A lone tryptophan sits in one surface patch of the bacterial protein YunG, between a helix rich in lysines and glutamates and a spread of loops. That patch is the target of an 85-residue helical minibinder.

Target sequence: MEKKTIEKGLLEAWSIKSSSKWTAENPARGQCGVTALVIHDHLGGEIAKTTIEGSWHFYNIIDGARQDFTVSQFGSLPDYEDRPSTRDEAIADTNEEQYKSLKEAFQRVFRT

Starting binder: MSPEERRRLIEEAYRAAYEIYREFLEKGLSEEELAEAAREFYREYGFDEENAEEIIEDMPGNPLKIAVFFWNQAYSDVLDMLQSQ

Modelled complex:
Amino acid sequence: MEKKTIEKGLLEAWSIKSSSKWTAENPARGQCGVTALVIHDHLGGEIAKTTIEGSWHFYNIIDGARQDFTVSQFGSLPDYEDRPSTRDEAIADTNEEQYKSLKEAFQRVFRT
Amino acid sequence: MSPEERRRLIEEAYRAAYEIYREFLEKGLSEEELAEAAREFYREYGFDEENAEEIIEDMPGNPLKIAVFFWNQAYSDVLDMLQSQ
Repeated sequence: MEKKTIEKGLLEAWSIKSSSKWTAENPARGQCGVTALVIHDHLGGEIAKTTIEGSWHFYNIIDGARQDFTVSQFGSLPDYEDRPSTRDEAIADTNEEQYKSLKEAFQRVFRT
Repeated sequence: MSPEERRRLIEEAYRAAYEIYREFLEKGLSEEELAEAAREFYREYGFDEENAEEIIEDMPGNPLKIAVFFWNQAYSDVLDMLQSQ
């Protein structure tokens, strides 16, 4: 699956239901944990984390390359530490309802 | 190019993409104006110009979504540039 196809699908799937910080102008805002989980569901690889202003930011490592699908939420590029993380840590940063919402919305984008 | 010069180029590319996005939101650029700005951005910073064509073709007639998609794509491409050191 192409990176652009994933980004388009995420743009369609992100909503206030997957993050309380969602807006039409910054739809990736607050979506990092749920997005890391959903991408891991579909593409495998590893989950990574870095510190941003005293909080954890979650993203993916796919085929050895960093993929931060929610980077557009920030006003400047992060200083990536690429610390190993897990699904347990990413889910603890969000909740089951938000994760399920994004997972279902993302799957729906790609149904025929 | 030195690592420091590369980081400055990356930061400049980030700001240029953000400015295109802001201009679209504030001035209401047409789809044609956004497409031209996207082509110039991708050409200037050496990204894949085919990405610029796909931004408009995928979301015609929805200016806000086109701008946000451009912003996400440009950010992702600048991020790839950073990690390719």

Nothing here comes from a binding experiment: every structure and effect is predicted. Each mutant is made from and compared with the parent sequence, the best design up to that point. Changes always refer to the binder.

Would swapping the parent sequence for the Leu79Met mutant improve binding?

Prediction: No, it's a lateral move. In binder helix 4, Leu79 rests against the target's Asp68, Val71 and Tyr80. Methionine keeps no lasting contact, which suggests this packing is dispensable. Leucine stays.

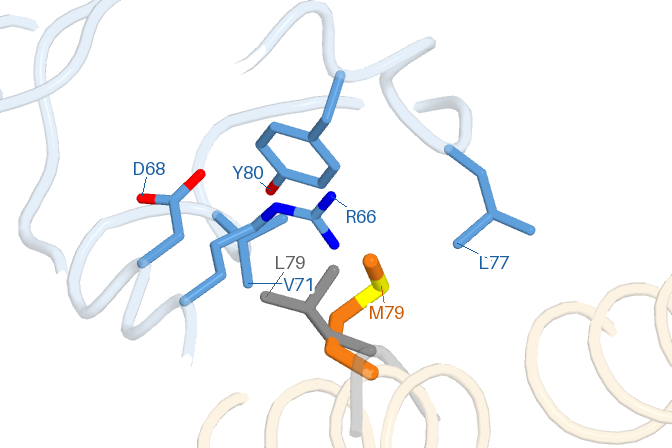
Leu79Met near target Asp68, Val71 and Tyr80, with the old side chain gray, the new one orange and target residues blue. The close-ups each come from a single predicted structure, whose polar contacts are dashed; only those that persist from model to model count as bonds in the text.

Is binding worse or better with Lys65Arg?

Prediction: Neither; about the same. Lys65, also in helix 4, forms a salt bridge with target Glu12, which arginine only grazes. The bridge seems to count for little, and the parent sequence stands.

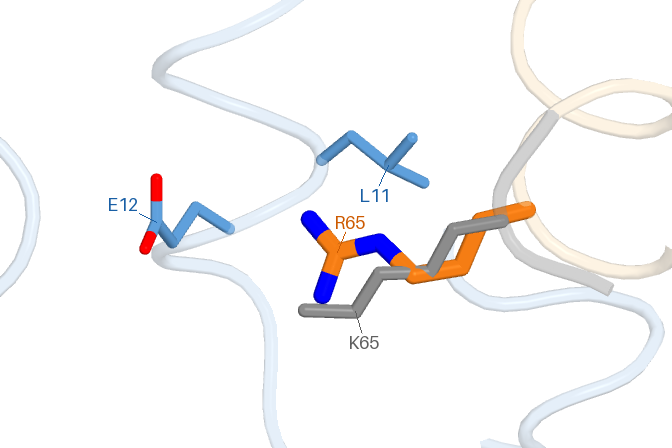
Lys65Arg beside target Leu11 and Glu12.

Is the Gln83Trp mutant a weaker or stronger partner for YunG?

Prediction: Weaker, it appears. Near the end of helix 4, Gln83 lies against target Arg66 and hydrogen-bonds to its backbone. The mutant cannot be placed reliably on the target, perhaps because the bulky ring cannot reproduce that bond.

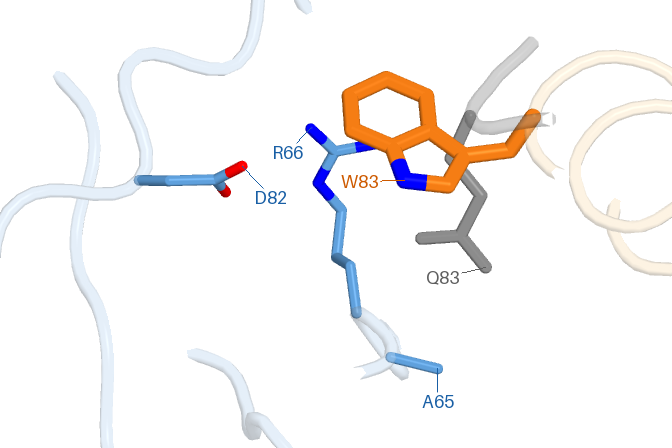
Gln83Trp overlaid on the parent's pose, near target Ala65, Arg66 and Asp82.

Does Ser76Tyr enhance affinity, reduce it or leave it alone?

Prediction: It reduces affinity. The binder's Ser76, in helix 4, hydrogen-bonds to target Lys3 and Glu7. No convincing complex emerges with tyrosine, which may be too large for the space.

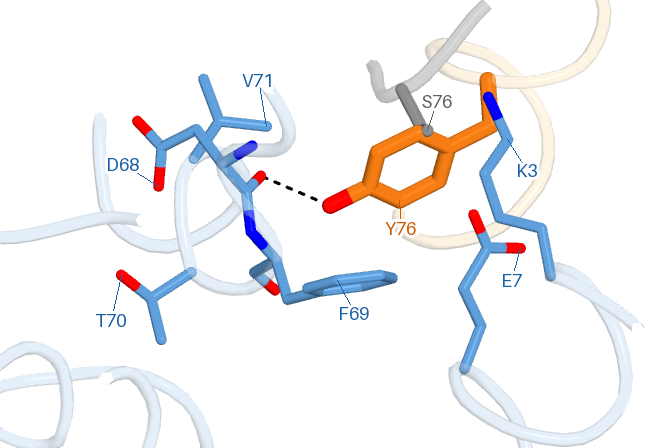
Ser76Tyr among target Lys3, Glu7, Asp68 and Phe69.

Does Tyr75Pro make the binder less sticky toward YunG?

Prediction: Yes, far less sticky. Tyr75 sits against target Val71 and Ser72, and the mutant's placement is uncertain. Proline removes the ring and lacks a backbone NH, so it probably disrupts helix 4 as well.

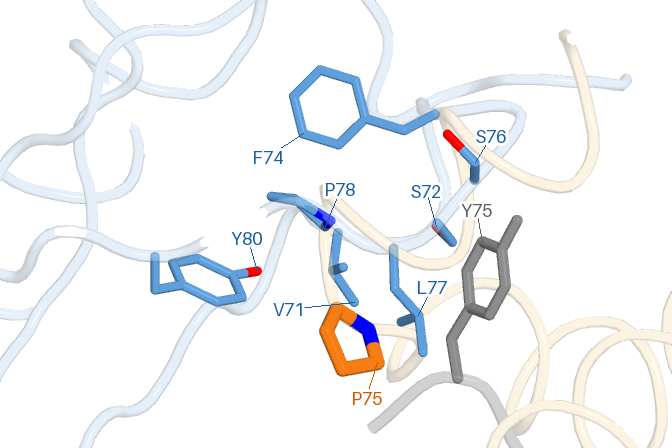
Tyr75Pro overlaid on the parent's pose, near target Val71, Ser72 and Phe74.

Would trading the parent sequence for Asn72His give a better binder?

Prediction: No, it's a sideways step. In helix 4, Asn72 hydrogen-bonds to target Ser72, whereas histidine leans on target Glu7 and Phe69. The binder's Asn51 and Glu54 also lose their polar links to target Lys4. Gains and losses may cancel, and the change is not kept.

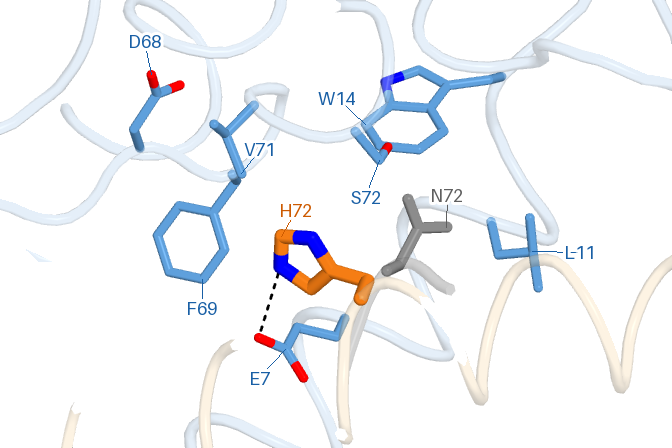
Asn72His among target Glu7, Trp14, Phe69 and Ser72.

Is binding worse or better with Tyr21Glu and Glu50Asp together?

Prediction: Far worse. Tyr21, in helix 1, hydrogen-bonds to the backbone of target Glu25, while Glu50, in helix 3, has no stable target contact. The mutant has no dependable binding position. Repulsion from Glu25 is a plausible cause, but neither change is tested alone.

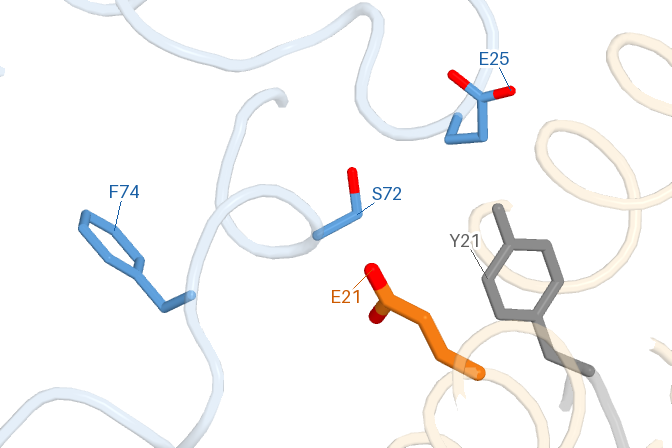
Tyr21Glu near target Glu25, Ser72 and Phe74.

Is Leu79Pro a weaker or stronger partner?

Prediction: Weaker, it appears. Leucine's packing against target Asp68, Val71 and Tyr80 gives way to an ill-defined complex. Since methionine sheds those contacts without penalty, the likelier problem is proline distorting helix 4.

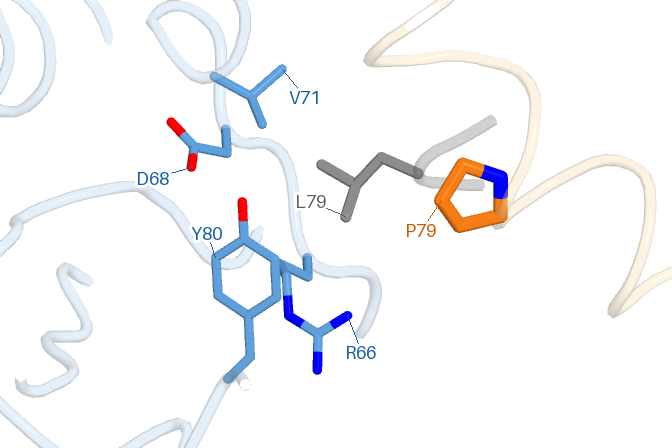
Leu79Pro overlaid on the parent's pose, near target Asp68, Val71 and Tyr80.

Is Tyr14Glu affinity-enhancing, affinity-reducing or neutral?

Prediction: Strongly affinity-reducing. From helix 1, Tyr14 hydrogen-bonds to the target backbone at Phe74, Gly75 and Ser76, and lies against that loop's Ser76 and Leu77. Glutamate yields no trustworthy arrangement, probably because a carboxylate replaces neither the broad ring nor its hydroxyl.

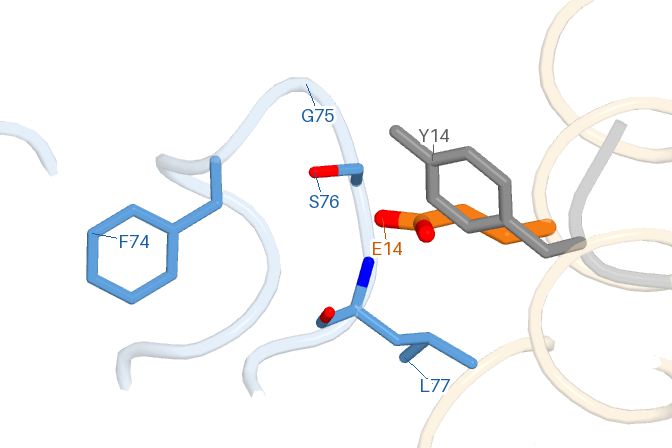
Tyr14Glu overlaid on the parent's pose, beside target Phe74, Gly75, Ser76 and Leu77.

Does the binder become less sticky with Asn72Met?

Prediction: No, it becomes stickier. Methionine trades the hydrogen bond to target Ser72 for packing against target Glu7 and Trp14. Binder Phe69 gains contact with target Lys4, while binder Asn51, Tyr75 and Gln83 give up some interactions. A flexible, nonpolar chain seems to suit the tryptophan better than asparagine or histidine does. This mutant becomes the parent sequence.

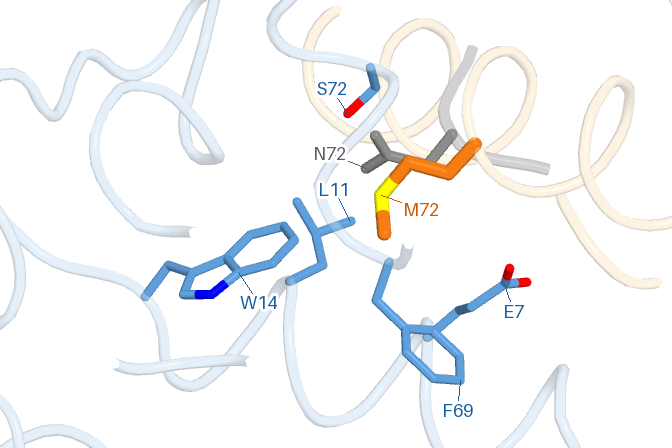
Asn72Met among target Glu7, Leu11, Trp14 and Ser72.

Would adopting Tyr14Gln and Glu54Asp improve on the parent sequence?

Prediction: No, it's a large setback. Tyr14 now engages target Val71 and the Phe74 loop, and Glu54, in helix 3, forms a salt bridge with target Lys4. The mutant finds no clear position. Losing the ring would fit the Tyr14Glu result, though the shorter aspartate could contribute.

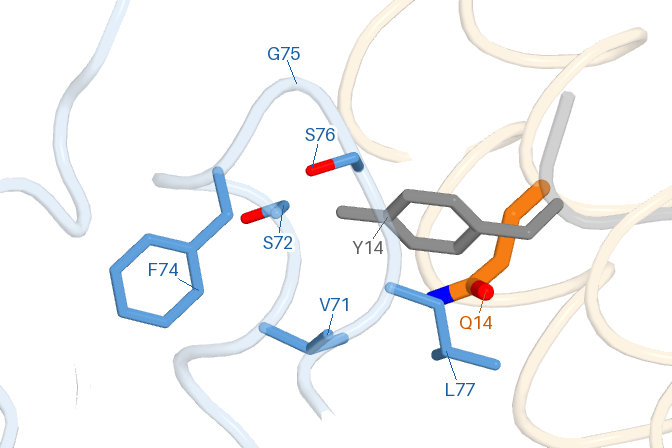
Tyr14Gln overlaid on the parent's pose, near target Val71, Phe74, Ser76 and Leu77.

Is binding worse or better with Gln73Asn?

Prediction: Neither; essentially unchanged. Both side chains reach from helix 4 to target Lys4, and asparagine adds a hydrogen bond to target Glu7. That bond may merely replace one to water. The change is set aside.

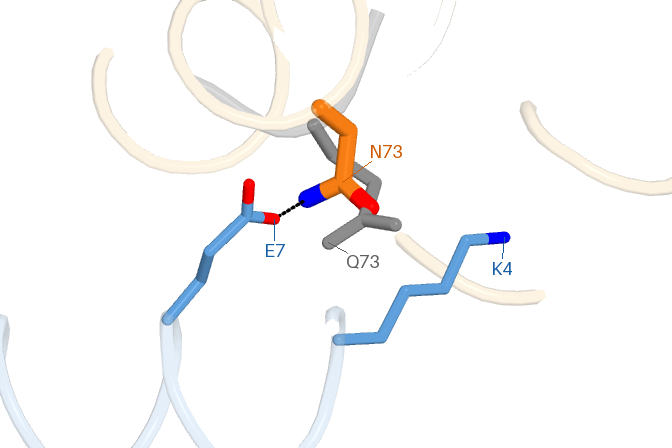
Gln73Asn beside target Lys4 and Glu7.

Does Gln73Val make a weaker or stronger partner?

Prediction: Stronger, it appears. Valine keeps the contact with target Lys4 and also nestles against target Glu7. Both have hydrocarbon stems beneath their charged tips, and covering these may pay better than asparagine's hydrogen bond. Val73 joins the parent sequence.

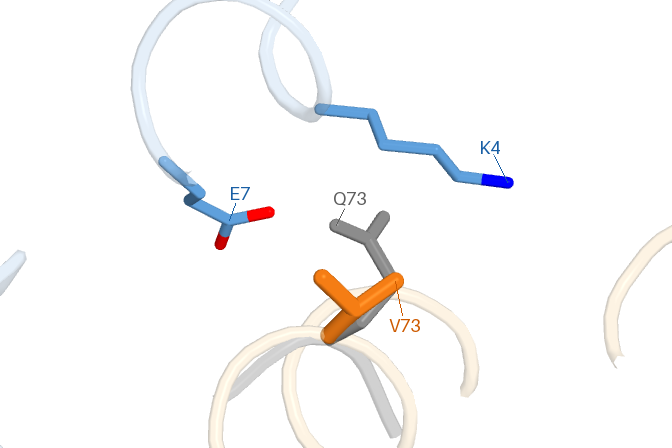
Gln73Val beside target Lys4 and Glu7.

Does Met59Tyr raise affinity, lower it or neither?

Prediction: It lowers affinity sharply. From a binder loop, Met59 presses against target Lys8 and Leu11. Tyrosine only brushes Lys8, the binder shifts, and its Val73 loses contact with target Lys4. The rigid ring seems hard to accommodate in this parent sequence, so methionine stays.

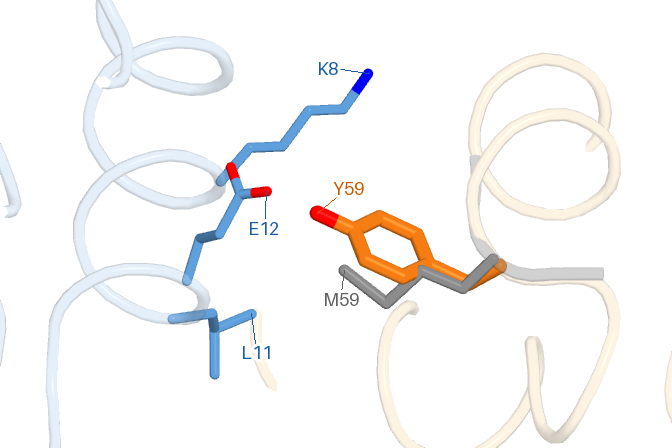
Met59Tyr near target Lys8, Leu11 and Glu12.

Is the binder less sticky with Tyr18Gln?

Prediction: Yes, less sticky. Tyr18, in helix 1, lies against target Gly75. Glutamine keeps that contact and adds a hydrogen bond to the glycine's backbone, but binder Tyr14 loses its packing against target Val71. The Tyr18 ring may help position its neighbour.

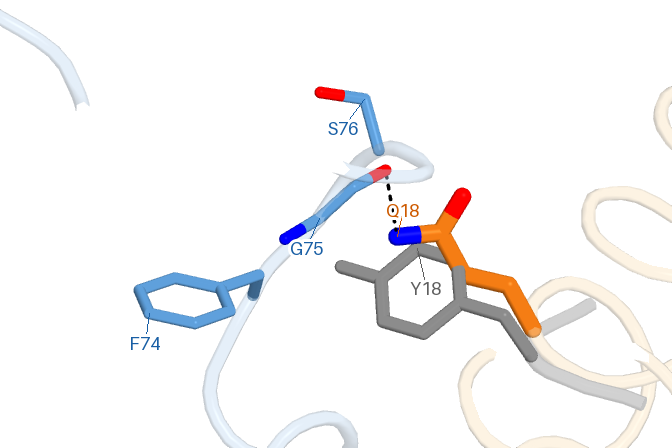
Tyr18Gln beside target Phe74, Gly75 and Ser76.

Would replacing the parent sequence with Asp58Ala improve binding?

Prediction: Yes, an improvement. In helix 3, Asp58 forms a salt bridge with target Lys8, and alanine simply rests against that lysine. Exposed salt bridges often earn little and alanine favors helices, either of which might explain the result. Ala58 is carried forward.

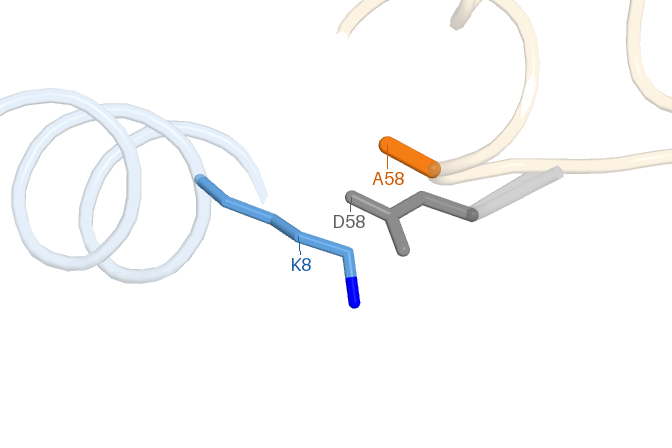
Asp58Ala beside target Lys8.

Is binding worse or better with Ile10Ala and Met59Tyr together?

Prediction: Better. Tyr59 now preserves methionine's packing against target Lys8 and Leu11 and adds a hydrogen bond to target Glu12. In helix 1, position 10 only skims target Leu77 before and after, but binder Arg7 gains packing and a backbone hydrogen bond there, and binder Tyr14 settles against target Phe74.

Tyrosine's earlier trial had both Ile10 and Asp58 in place. Either alanine might let the binder accommodate the ring, so the credit cannot be assigned. Both changes enter the parent sequence.

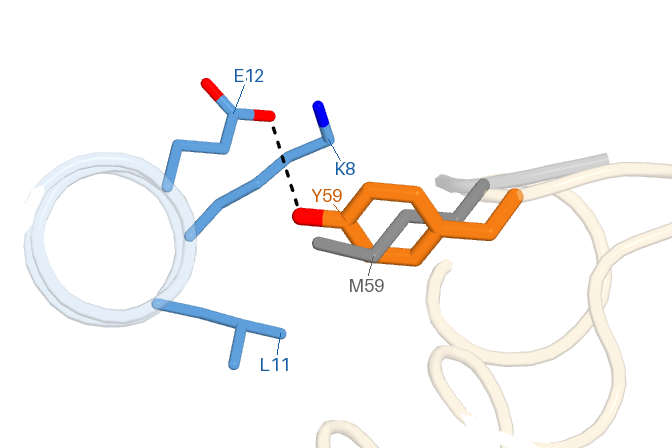
Met59Tyr with target Lys8, Leu11 and Glu12.

Is Val73Ile a weaker or stronger partner?

Prediction: Apparently neither. In this parent sequence, valine contacts only target Lys4. Isoleucine also reaches target Glu7, without evident benefit, so valine stays.

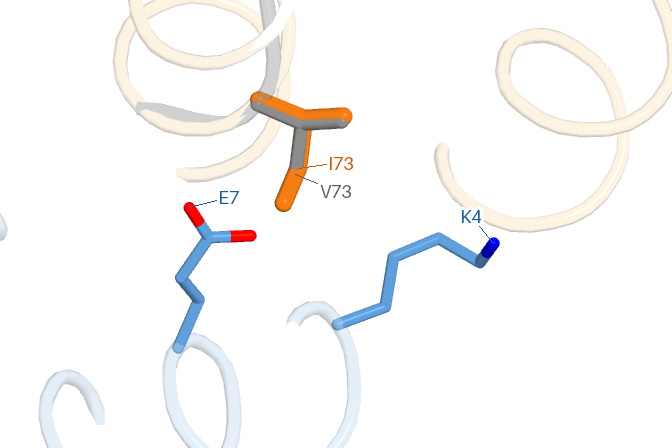
Val73Ile beside target Lys4 and Glu7.

The best design overall carries Ile10Ala, Asp58Ala, Met59Tyr, Asn72Met and Gln73Val, and is predicted to bind far better than the start.

Final binder: MSPEERRRLAEEAYRAAYEIYREFLEKGLSEEELAEAAREFYREYGFDEENAEEIIEAYPGNPLKIAVFFWMVAYSDVLDMLQSQ

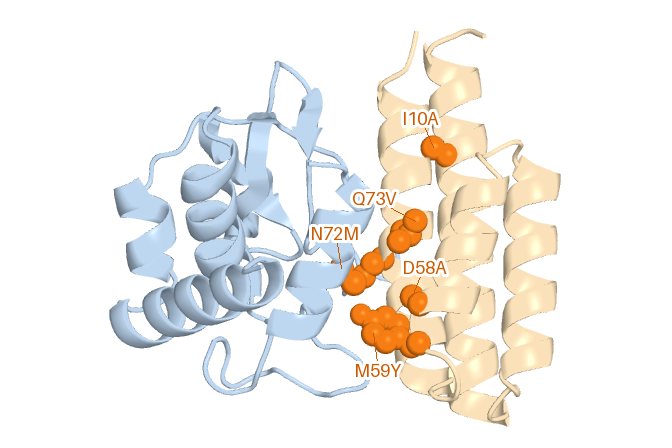
The final complex, with YunG pale blue, the binder pale orange and side chains that differ from the start as orange spheres.

So what does YunG want? Along its loops, the predictions favor tyrosines that combine broad packing with hydrogen bonds to backbone. Binder Tyr14, lying along target Phe74 to Pro78, is the clearest case, with the Tyr18 ring beside it. Binder Tyr21 and Tyr75 also look worth keeping, though their evidence comes from a paired change and a proline.

Along the target's charged helix, the predictions favor nonpolar packing at several binder positions: methionine at 72 reaching target Trp14, valine or isoleucine at 73 against target Lys4, and alanine at 58 against target Lys8. Tyrosine at 59 is favored only in the design that also has Ala10 and Ala58. Polar Ser76 and Gln83 in the binder fare better than large aromatics, while positions 65 and 79 tolerate conservative swaps.

The predictions argue against prolines in helix 4 and against replacing the loop-facing tyrosines with acids or amides. They also suggest that an extra hydrogen bond or salt bridge is, by itself, little reason to prefer a design.